# Supplementary Note: Sequence Changes at a Nanobody Interface with a C15orf40-like Protein

The target is the UPF0235 protein C15orf40 homolog (isoform X1) from *Corticium candelabrum*; the sequence used may be one domain of it. The binder is a nanobody of 118 residues. Both chains are numbered sequentially from their first residue, so the nanobody numbers follow no antibody scheme.

Target sequence: MSKKKKASSSVSEENDVDQSRMPVSELHGSITITVLAKPGAKQTAITEITSDGVSVQIAAPARDGDANAALVAFIAKVLAIRKSDVRLDKGSKSRLKTLSISSDAGLPVATILERLHSEIEKRS

Starting nanobody sequence: QVQLVESGGGLVQPGGSLRLSCAASGFTFTDYLMNWYRQVPGQGLEWVTSIPSGGGAIYADSVKGRFTVSRDNPKSTVSLQMNSLKPEDTGVYYCMAQSYITPGLKHWGQGTQVTVSS

Here is the predicted structure of the unmutated complex.
């Protein structure tokens, strides 16, 4: 497994960063979900949606790959899309993760946000 | 004709309250996620809150506990009750409707100014 070199960089100067702090956002035609992940839970669930991200507890060990694969599968299931439509772009070894949603899935941001939020309501 | 009209902005002292309203027309209100954004001087748009068609509001951390969003689907209105206002809440507040059906389709209001100052 190769590790992408971290850039201590001024990437924010390229004007590609969404500054609104919306956890589900669209930038340059790409839809992203900011996730705060907590592995090692008894059940996989969305617990909260805030400007820090979508908080997801994951019923998988904190091993490389296991929790990430569980997160991707869970989000795809909640959104009713294929696993291949959900990609982990950043934060494979971090609690703070960025998922991208393929434009081929055809989901508007509003629908994504509502489906994620509705998943919280199912626990009540 | 699609229209979103915000109202209720003004000048208040720190710790004060304001209630914003957004009146929508020209589209099927329940097909849209309703949002409040704000433009802070010298910065880009900042997301404040979202309220799905079925209710159940979602808030930015900076306003949670102080702001309450509500929507009245029969009247096609969204309200934002803002309590315990701080100078950093100063900005132009925009109502935005975001389609559940058509990807990328958004409607923006013209905004209402909120100024929190001594």
């Amino acid at each position: 497994m190769s590790k992408k070199k971290k850039a201590s960089s001024s990437v924010s100067e390229e004007n590609d960063v969404d500054q609104s702090r919306m956890p589900v956002s669209e930038l340059h035609g790409s839809i992203t979900i900011t996730v705060l992940a907590k592995p090692g839970a008894k059940q996989t669930a969305i617990t909260e949606i805030t400007s820090d991200g979508v908080s997801v507890q994951i019923a998988a060990p904190a091993r490389d790959g296991d929790a990430n694969a569980a997160l991707v599968a869970f989000i795809a299931k909640v959104l009713a899309i294929r696993k291949s439509d959900v990609r982990l772009d950043k934060g494979s070894k971090s609690r703070l993760k960025t998922l991208s949603i393929s434009s081929d899935a055809g989901l508007p941001v509003a629908t994504i946000l509502e489906r994620l939020h509705s998943e919280i309501e199912k626990r009540s | 004709q699609v229209q979103l009209v915000e109202s209720g902005g003004g000048l208040v002292q720190p710790g004060g309250s304001l209630r914003l309203s957004c009146a929508a027309s020209g589209f099927t209100f329940t097909d849209y996620l309703m949002n409040w954004y704000r433009q802070v001087p010298g910065q880009g748009l900042e997301w404040v809150t979202s309220i799905p068609s079925g209710g159940g509001a979602i808030y930015a951390d900076s306003v949670k506990g102080r702001f309450t969003v509500s929507r009245d689907n029969p009247k096609s209105t969204v309200s934002l009750q803002m309590n315990s206002l701080k100078p950093e809440d100063t900005g132009v507040y925009y109502c935005m409707a975001q389609s559940y059906i058509t990807p990328g389709l958004k409607h923006w209001g013209q905004g209402t100014q909120v100024t929190v100052s001594s």

All structures and all verdicts on binding below come from computational prediction; nothing here has been measured.

In the modelled complex, the starting nanobody sits against a target helix that includes Ala110, Leu113, Glu114 and His117, and against the neighboring loops and strands. From CDR1, binder Leu33 packs against Ala110 and Leu113. From CDR2, Pro52 touches Glu114, Ile58 packs against Ile49, Leu113 and His117, and the backbone of Gly56 hydrogen-bonds to His117. From CDR3, Tyr100 packs against Ala110, Thr111 and Glu114 while its backbone hydrogen-bonds to Thr111; Gln98 meets Val109, and Pro103 meets Pro108. Framework residues Tyr37, Trp47, Asp61 and Lys64 reach target residues outside the helix, including Ser20, Met22, Thr50 and Glu48.

Each variant below is compared with the baseline, meaning the best design so far. The starting design is the first baseline.

## 1. S50Y

This variant replaces Ser50, in CDR2, with tyrosine. With S50Y applied, binding to the target is presumably reduced. Ser50 makes only marginal contact with target Met22 and Leu113. Tyr50 packs against both and against His117, to which it also hydrogen-bonds. However, the modelled pose shifts, and three contacts disappear: the Trp47 backbone bond to Ser20, the Pro52 contact with Glu114 and the Gly56 backbone bond to His117. The likely reason is size, with the bulky ring gaining local contacts at the expense of the surrounding fit. The baseline keeps Ser50.

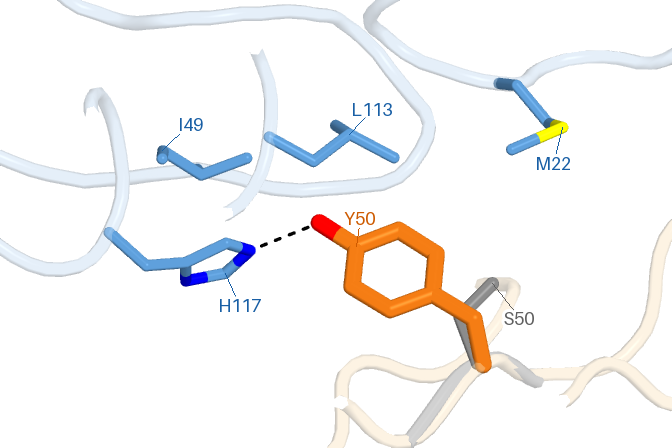
Close-up of S50Y, with the old side chain in gray, the new one in orange and target residues Met22, Ile49, Leu113 and His117 in blue. Dashes in these pictures mark polar contacts in a single prediction; the text counts only contacts that most of the models share.

## 2. T30S/Y100K

Two replacements are made together: Thr30 in CDR1 becomes serine, and Tyr100 in CDR3 becomes lysine. By the model's reckoning, the T30S/Y100K variant is a weaker binder than the baseline. Residue 30 has no steady target contact before or after. Lys100 keeps the backbone hydrogen bond to Thr111 and the packing on Ala110, and it forms a salt bridge with Glu114, but it no longer packs against Thr111. The new charge pairing may not make up for the lost aromatic ring, although the paired design does not isolate that effect. Neither replacement is kept.

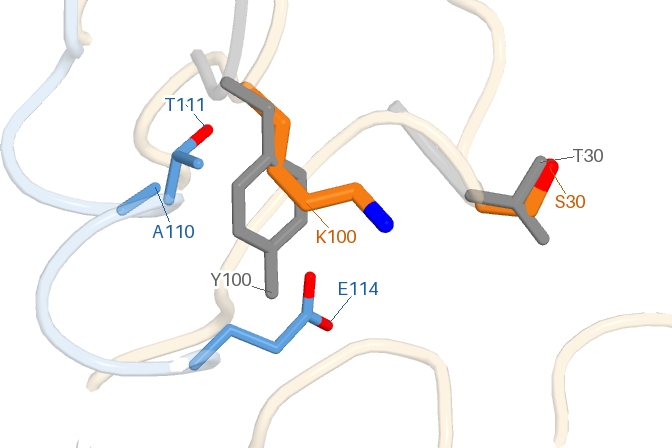
Close-up of T30S/Y100K, showing target residues Ala110, Thr111 and Glu114.

## 3. L33F

Here Leu33, in CDR1, becomes phenylalanine. According to the prediction, the L33F variant binds the target worse than the baseline. Leu33 packs against target Ala110 and Leu113; Phe33 holds both and adds Glu114, and binder Tyr100 gains a hydrogen bond to Glu114. Against this, the Gly56 backbone bond to His117 is lost, as is the contact between Ile58 and Leu113. The larger ring probably disturbs its CDR2 neighbors. Leu33 stays.

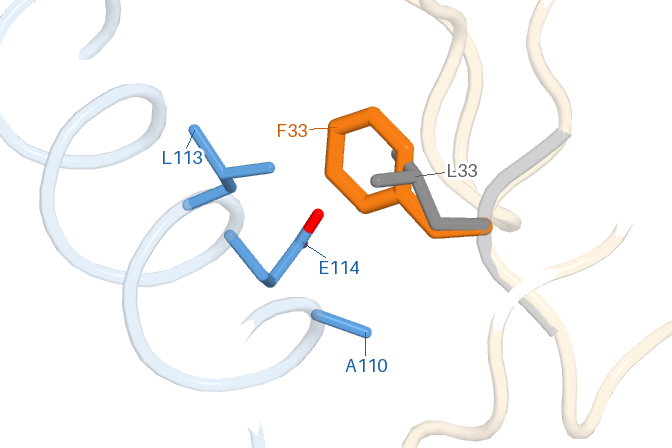
Close-up of L33F, showing target residues Ala110, Leu113 and Glu114.

## 4. Y59P/I101N

Tyr59, at the end of CDR2, becomes proline, and Ile101, in CDR3, becomes asparagine. Per the model, binding after Y59P/I101N, relative to the baseline, moves upward. The contacts do not explain why. Tyr59 only grazes target Ile49 and Thr50, and Pro59 only grazes Ile49; residue 101 stays at the fringe of Pro108 throughout. The Gly56 backbone bond to His117 is even lost. The gain belongs to the pair and cannot be divided between them. Both replacements are carried forward, and this variant is the new baseline.

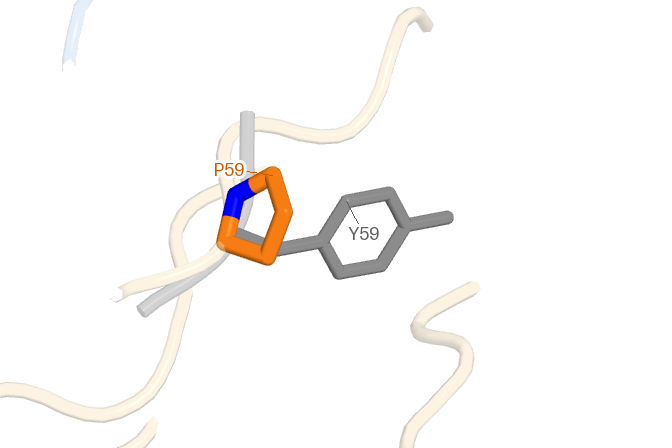
Close-up of Y59P, where no target residue lies close enough to be drawn.

## 5. L33F/P103K

Leu33 again becomes phenylalanine, now on the new baseline and together with a change of Pro103, in CDR3, to lysine. Once L33F/P103K is introduced, the binder becomes a much weaker one, in the model's estimate. In the baseline, Leu33 packs against target Ala110 and Leu113, and Pro103 against Pro108. For the variant, the model finds no arrangement reliable enough to read contacts from, so the drop has no structural explanation and cannot be assigned to either residue. The baseline is unchanged.

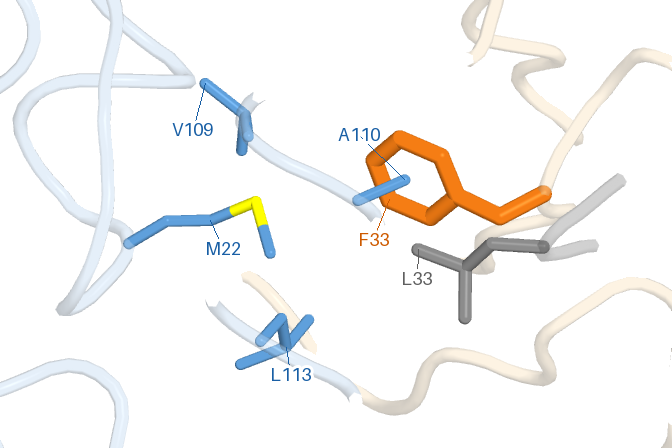
Close-up of L33F from the L33F/P103K variant, showing target residues Met22, Val109, Ala110 and Leu113.

## 6. P52F

Pro52, in CDR2, becomes phenylalanine. With P52F applied, binding to the target is presumably enhanced. Pro52 touches only Glu114 on the target helix, whereas Phe52 packs against Leu113, Glu114 and His117. Tyr100 loses its packing on Thr111 in exchange. A plausible reason is that the larger aromatic side chain covers more of the helix. P52F is carried forward, joining Y59P and I101N in the baseline.

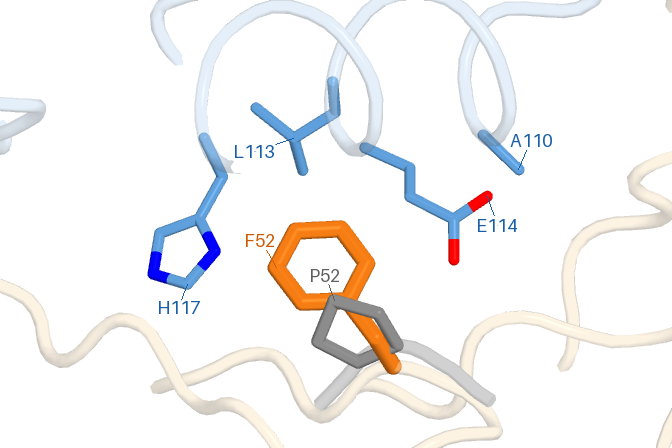
Close-up of P52F, showing target residues Ala110, Leu113, Glu114 and His117.

## 7. K106R

Lys106, near the end of CDR3, becomes arginine, which preserves its positive charge. By the model's reckoning, the K106R variant is as good a binder as the baseline. Lys106 lies at the margin of target Glu26, and Arg106 forms a salt bridge with it. Binder Leu45 and Trp108 also pick up contacts with Asp16 and Val17. These additions bring no predicted benefit, perhaps because a charge pair at the edge of an interface adds little. Lys106 remains.

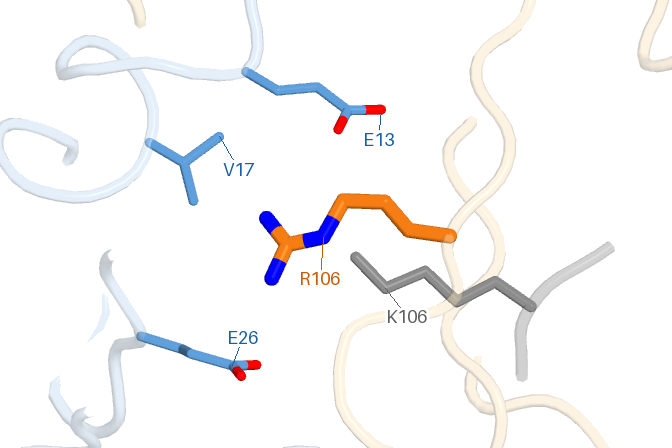
Close-up of K106R, showing target residues Glu13, Val17 and Glu26.

## 8. Y100F

Tyr100, in CDR3, becomes phenylalanine, which removes only the hydroxyl group. According to the prediction, the Y100F variant binds the target no differently from the baseline. Both side chains pack against target Ala110 and Glu114, and the backbone hydrogen bond to Thr111 persists. The hydroxyl therefore appears dispensable while the aromatic ring is kept. The baseline retains Tyr100.

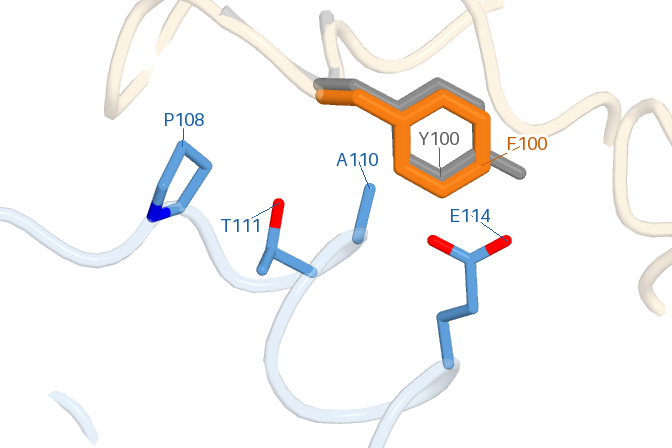
Close-up of Y100F, showing target residues Pro108, Ala110, Thr111 and Glu114.

## 9. N101I/P103V

Two CDR3 residues change: Asn101 returns to the original isoleucine, and Pro103 becomes valine. Per the model, binding after N101I/P103V, relative to the baseline, moves neither up nor down. Residue 101 still only grazes target Pro108. Val103 keeps the Pro108 contact and adds Gly106, so one small nonpolar side chain seems able to stand in for another. Neither replacement is adopted.

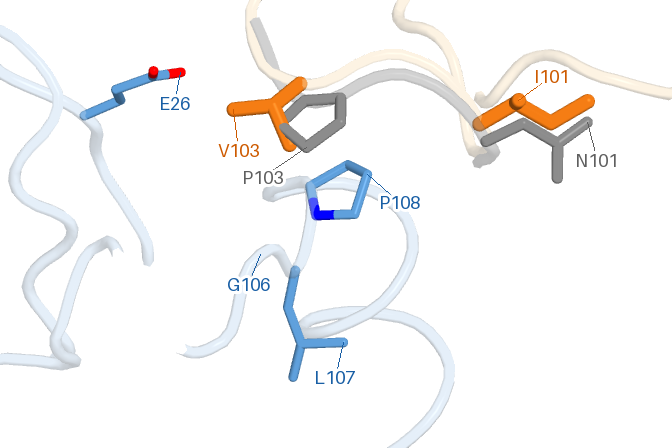
Close-up of N101I/P103V, showing target residues Glu26, Gly106, Leu107 and Pro108.

## 10. N101R/P103R

The same two CDR3 positions, Asn101 and Pro103, both become arginine. Once N101R/P103R is introduced, the binder is predicted to become neither tighter nor weaker. Arg101 remains marginal to target Pro108. Arg103 does much more: it forms a salt bridge with Glu26, hydrogen-bonds to the backbone of Gly29, and packs against Ile31, Ser103 and Pro108 of the target. Binder Tyr37 meanwhile loses its contact with Ser20. The new polar contacts may be offset by that loss and by the cost of ordering a long, flexible side chain. The baseline stands.

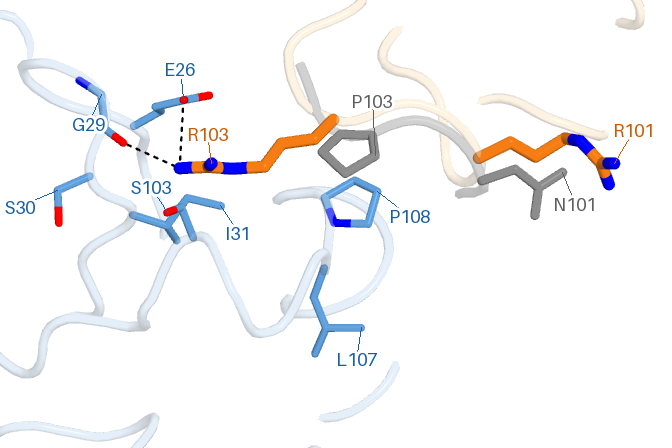
Close-up of N101R/P103R, showing target residues Glu26, Gly29, Ser30, Ile31, Ser103, Leu107 and Pro108.

## 11. G104R

Gly104, in CDR3, becomes arginine. With G104R applied, binding to the target is presumably maintained. Gly104 sits at the edge of target Glu26, and Arg104 packs against it. Opposite charges suit each other here, but the contact is a single peripheral one, which may be why it changes little. Gly104 is retained.

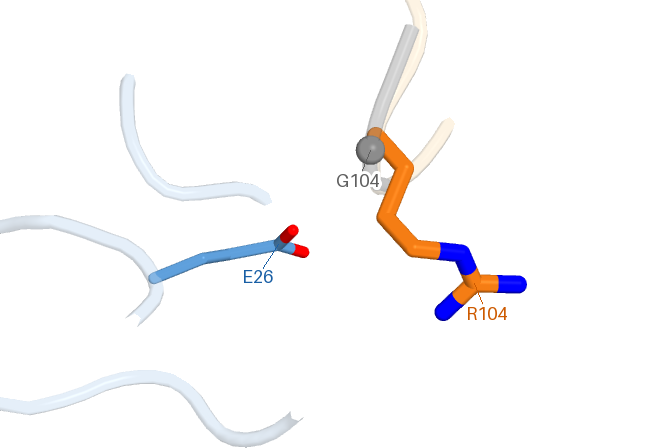
Close-up of G104R, showing target residue Glu26.

## 12. I58L

Ile58, in CDR2, becomes leucine, a side chain of the same size and polarity but different branching. By the model's reckoning, the I58L variant is as good a binder as the baseline. Ile58 packs against target Ile49, Leu113 and His117, while Leu58 keeps only Ile49. Pro103 gains a contact with Gly106. The contacts alone would suggest some loss, and they do not show why none is predicted. Ile58 stays.

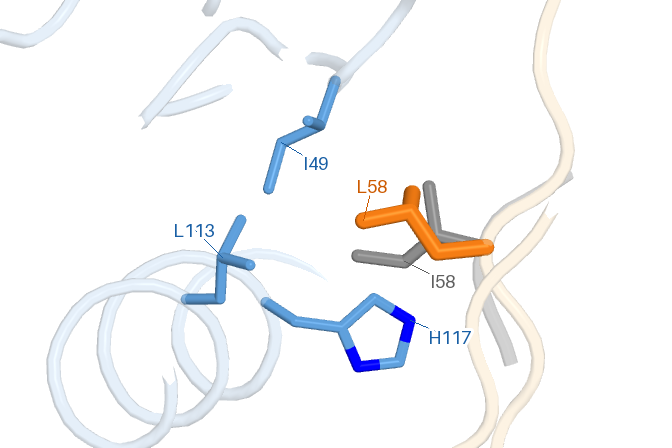
Close-up of I58L, showing target residues Ile49, Leu113 and His117.

## 13. Y100F/G104P

Tyr100 becomes phenylalanine again, this time alongside a change of Gly104 to proline, both in CDR3. According to the prediction, the Y100F/G104P variant binds the target no differently from the baseline. Phe100 repeats the contacts of Tyr100 with Ala110, Glu114 and Thr111. Pro104 moves from the fringe of Glu26 to pack against Pro108, while Pro103 loses its own contact there. One proline seemingly takes over from the other. Neither replacement is kept.

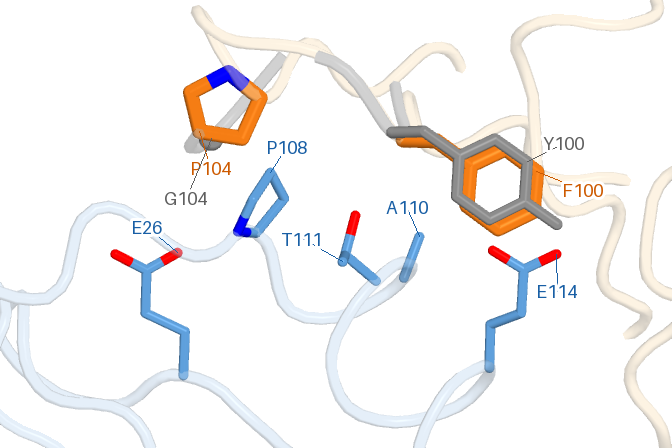
Close-up of Y100F/G104P, showing target residues Glu26, Pro108, Ala110, Thr111 and Glu114.

## 14. L33F/F52L

Leu33 in CDR1 becomes phenylalanine, and Phe52 in CDR2 becomes leucine. Per the model, binding after L33F/F52L, relative to the baseline, moves sharply downward. The contacts do not account for this. Phe33 packs against target Ala110 and Leu113, where Leu33 now reaches only Ala110, and Leu52 still touches Leu113, Glu114 and His117. Trp47, Lys64 and Tyr100 even gain contacts. The two replacements cannot be separated here, and the baseline keeps Leu33 and Phe52.

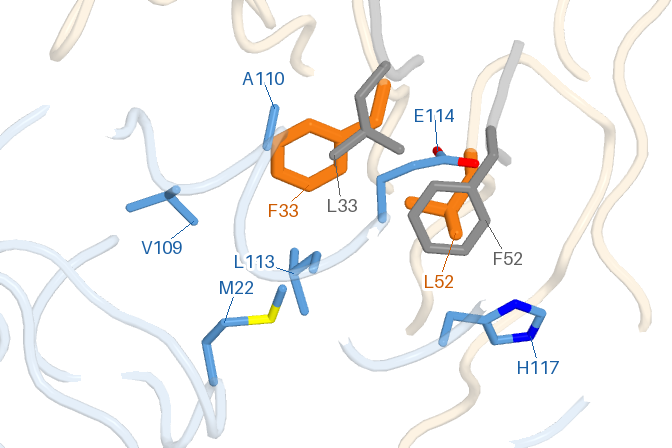
Close-up of L33F/F52L, showing target residues Met22, Val109, Ala110, Leu113, Glu114 and His117.

## 15. P103I

Pro103, in CDR3, becomes isoleucine. Once P103I is introduced, the binder is expected to become neither tighter nor weaker. Pro103 packs against target Pro108; Ile103 extends this to Gly106 and Leu107, and Trp47 gains Ser51. The extra nonpolar contact probably lies too far out to matter much. Pro103 remains.

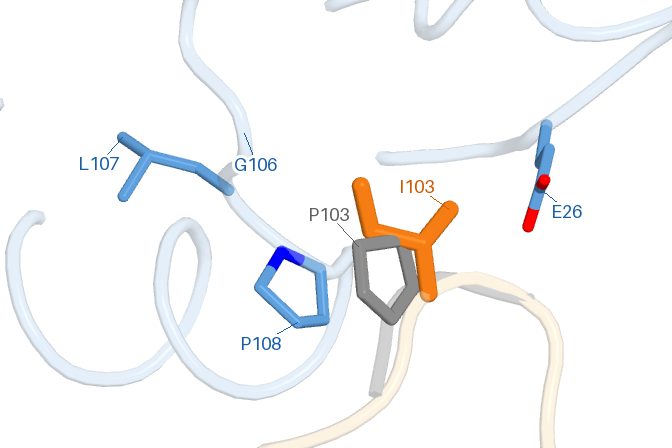
Close-up of P103I, showing target residues Glu26, Gly106, Leu107 and Pro108.

## 16. F52N/T102F

Phe52 in CDR2 becomes asparagine, and Thr102 in CDR3 becomes phenylalanine. With F52N/T102F applied, binding to the target is presumably much reduced. Asn52 hydrogen-bonds to target Glu114 and packs against it, but loses Leu113 and His117. Phe102 grazes Pro108 just as Thr102 does, and the pose shifts. A small polar side chain is probably a poor substitute for the aromatic ring, though T102F may contribute. The baseline is unchanged.

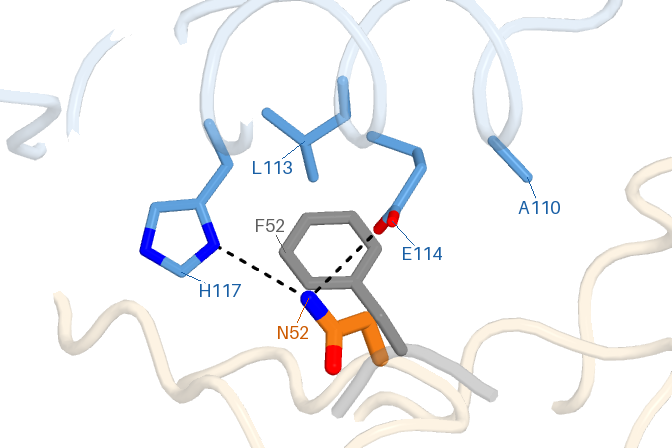
Close-up of F52N, showing target residues Ala110, Leu113, Glu114 and His117.

## 17. I58F/S99D

Ile58 in CDR2 becomes phenylalanine, and Ser99 in CDR3 becomes aspartate. By the model's reckoning, the I58F/S99D variant is a weaker binder than the baseline. Phe58 keeps target Ile49 and Leu113 and gains Pro23, but gives up His117. Asp99 stays marginal to Pro108 and Ala110. The pose shifts, with Tyr37 losing Ser20 and Trp47 losing Pro23. The bulk of Phe58 may be responsible, but the added charge at 99 cannot be excluded. Neither replacement is adopted.

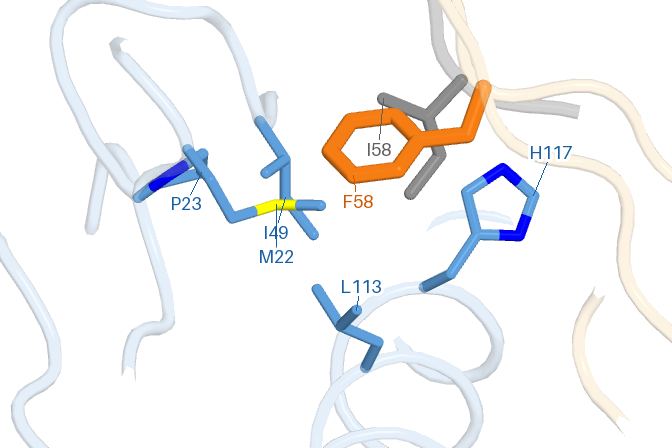
Close-up of I58F, showing target residues Met22, Pro23, Ile49, Leu113 and His117.

## 18. F52E/Y100M

Phe52 in CDR2 becomes glutamate, and Tyr100 in CDR3 becomes methionine. According to the prediction, the F52E/Y100M variant binds the target far worse than the baseline. Phe52 and Tyr100 both pack against Glu114 in the baseline, but the variant yields no dependable pose, so its contacts cannot be compared. Placing a negative charge where Phe52 meets Glu114 would be expected to cause repulsion; the share due to Y100M is unknown.

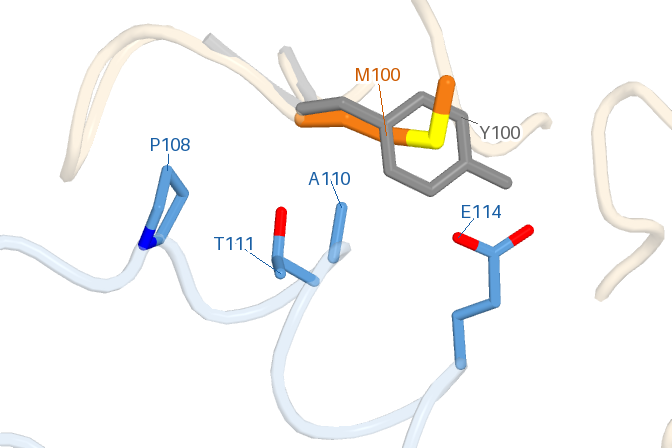
Close-up of Y100M, laid onto the baseline pose, showing target residues Pro108, Ala110, Thr111 and Glu114.

## Final design

The best design overall is the starting nanobody with Y59P, I101N and P52F. It is predicted to bind better than the starting design, and its modelled interface is confident.

Final nanobody sequence: QVQLVESGGGLVQPGGSLRLSCAASGFTFTDYLMNWYRQVPGQGLEWVTSIFSGGGAIPADSVKGRFTVSRDNPKSTVSLQMNSLKPEDTGVYYCMAQSYNTPGLKHWGQGTQVTVSS

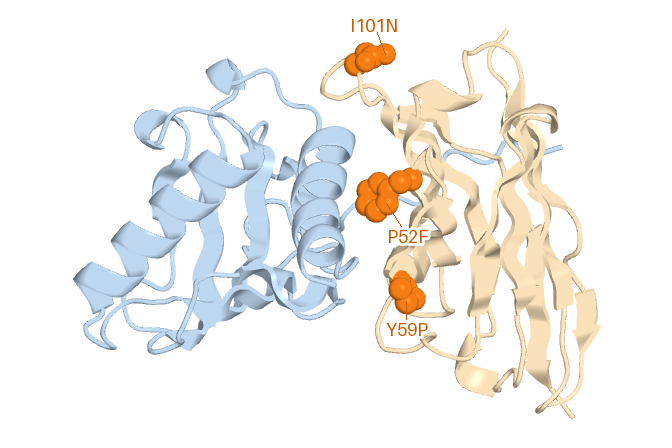
The whole final complex, with the target in pale blue, the binder in pale orange and the side chains that differ from the start as orange spheres.

## What this target wants from a binder

The predictions favor a mostly nonpolar, closely fitted surface against the target helix, centered on Ala110, Leu113, Glu114 and His117. Position 52 is the clearest lever: phenylalanine improves on proline, while leucine, asparagine and glutamate all appear in much weaker variants, each alongside another replacement. Position 100 favors an aromatic ring, with or without the hydroxyl; lysine and methionine occur only in weaker pairs.

Position 33 favors leucine. Phenylalanine there is predicted to be worse alone and accompanies large losses in two pairs. Position 58 accepts isoleucine or leucine, with a warning about phenylalanine that S99D clouds. Position 50 favors a small residue, since tyrosine displaces the pose.

The CDR3 edge is more forgiving. Position 103 tolerates proline, isoleucine and, in pairs, valine or arginine; its lysine result is tied to L33F. Changes at 104 and 106 leave predicted binding level, even when they add contacts with Glu26. Y59P/I101N is favored as a pair, for reasons the contacts do not reveal.

The predictions thus advise against adding bulk at 33 or 50, and against giving up the aromatic side chains at 52 and 100 for polar or charged ones. They also caution that a new hydrogen bond or salt bridge is no guarantee of better binding.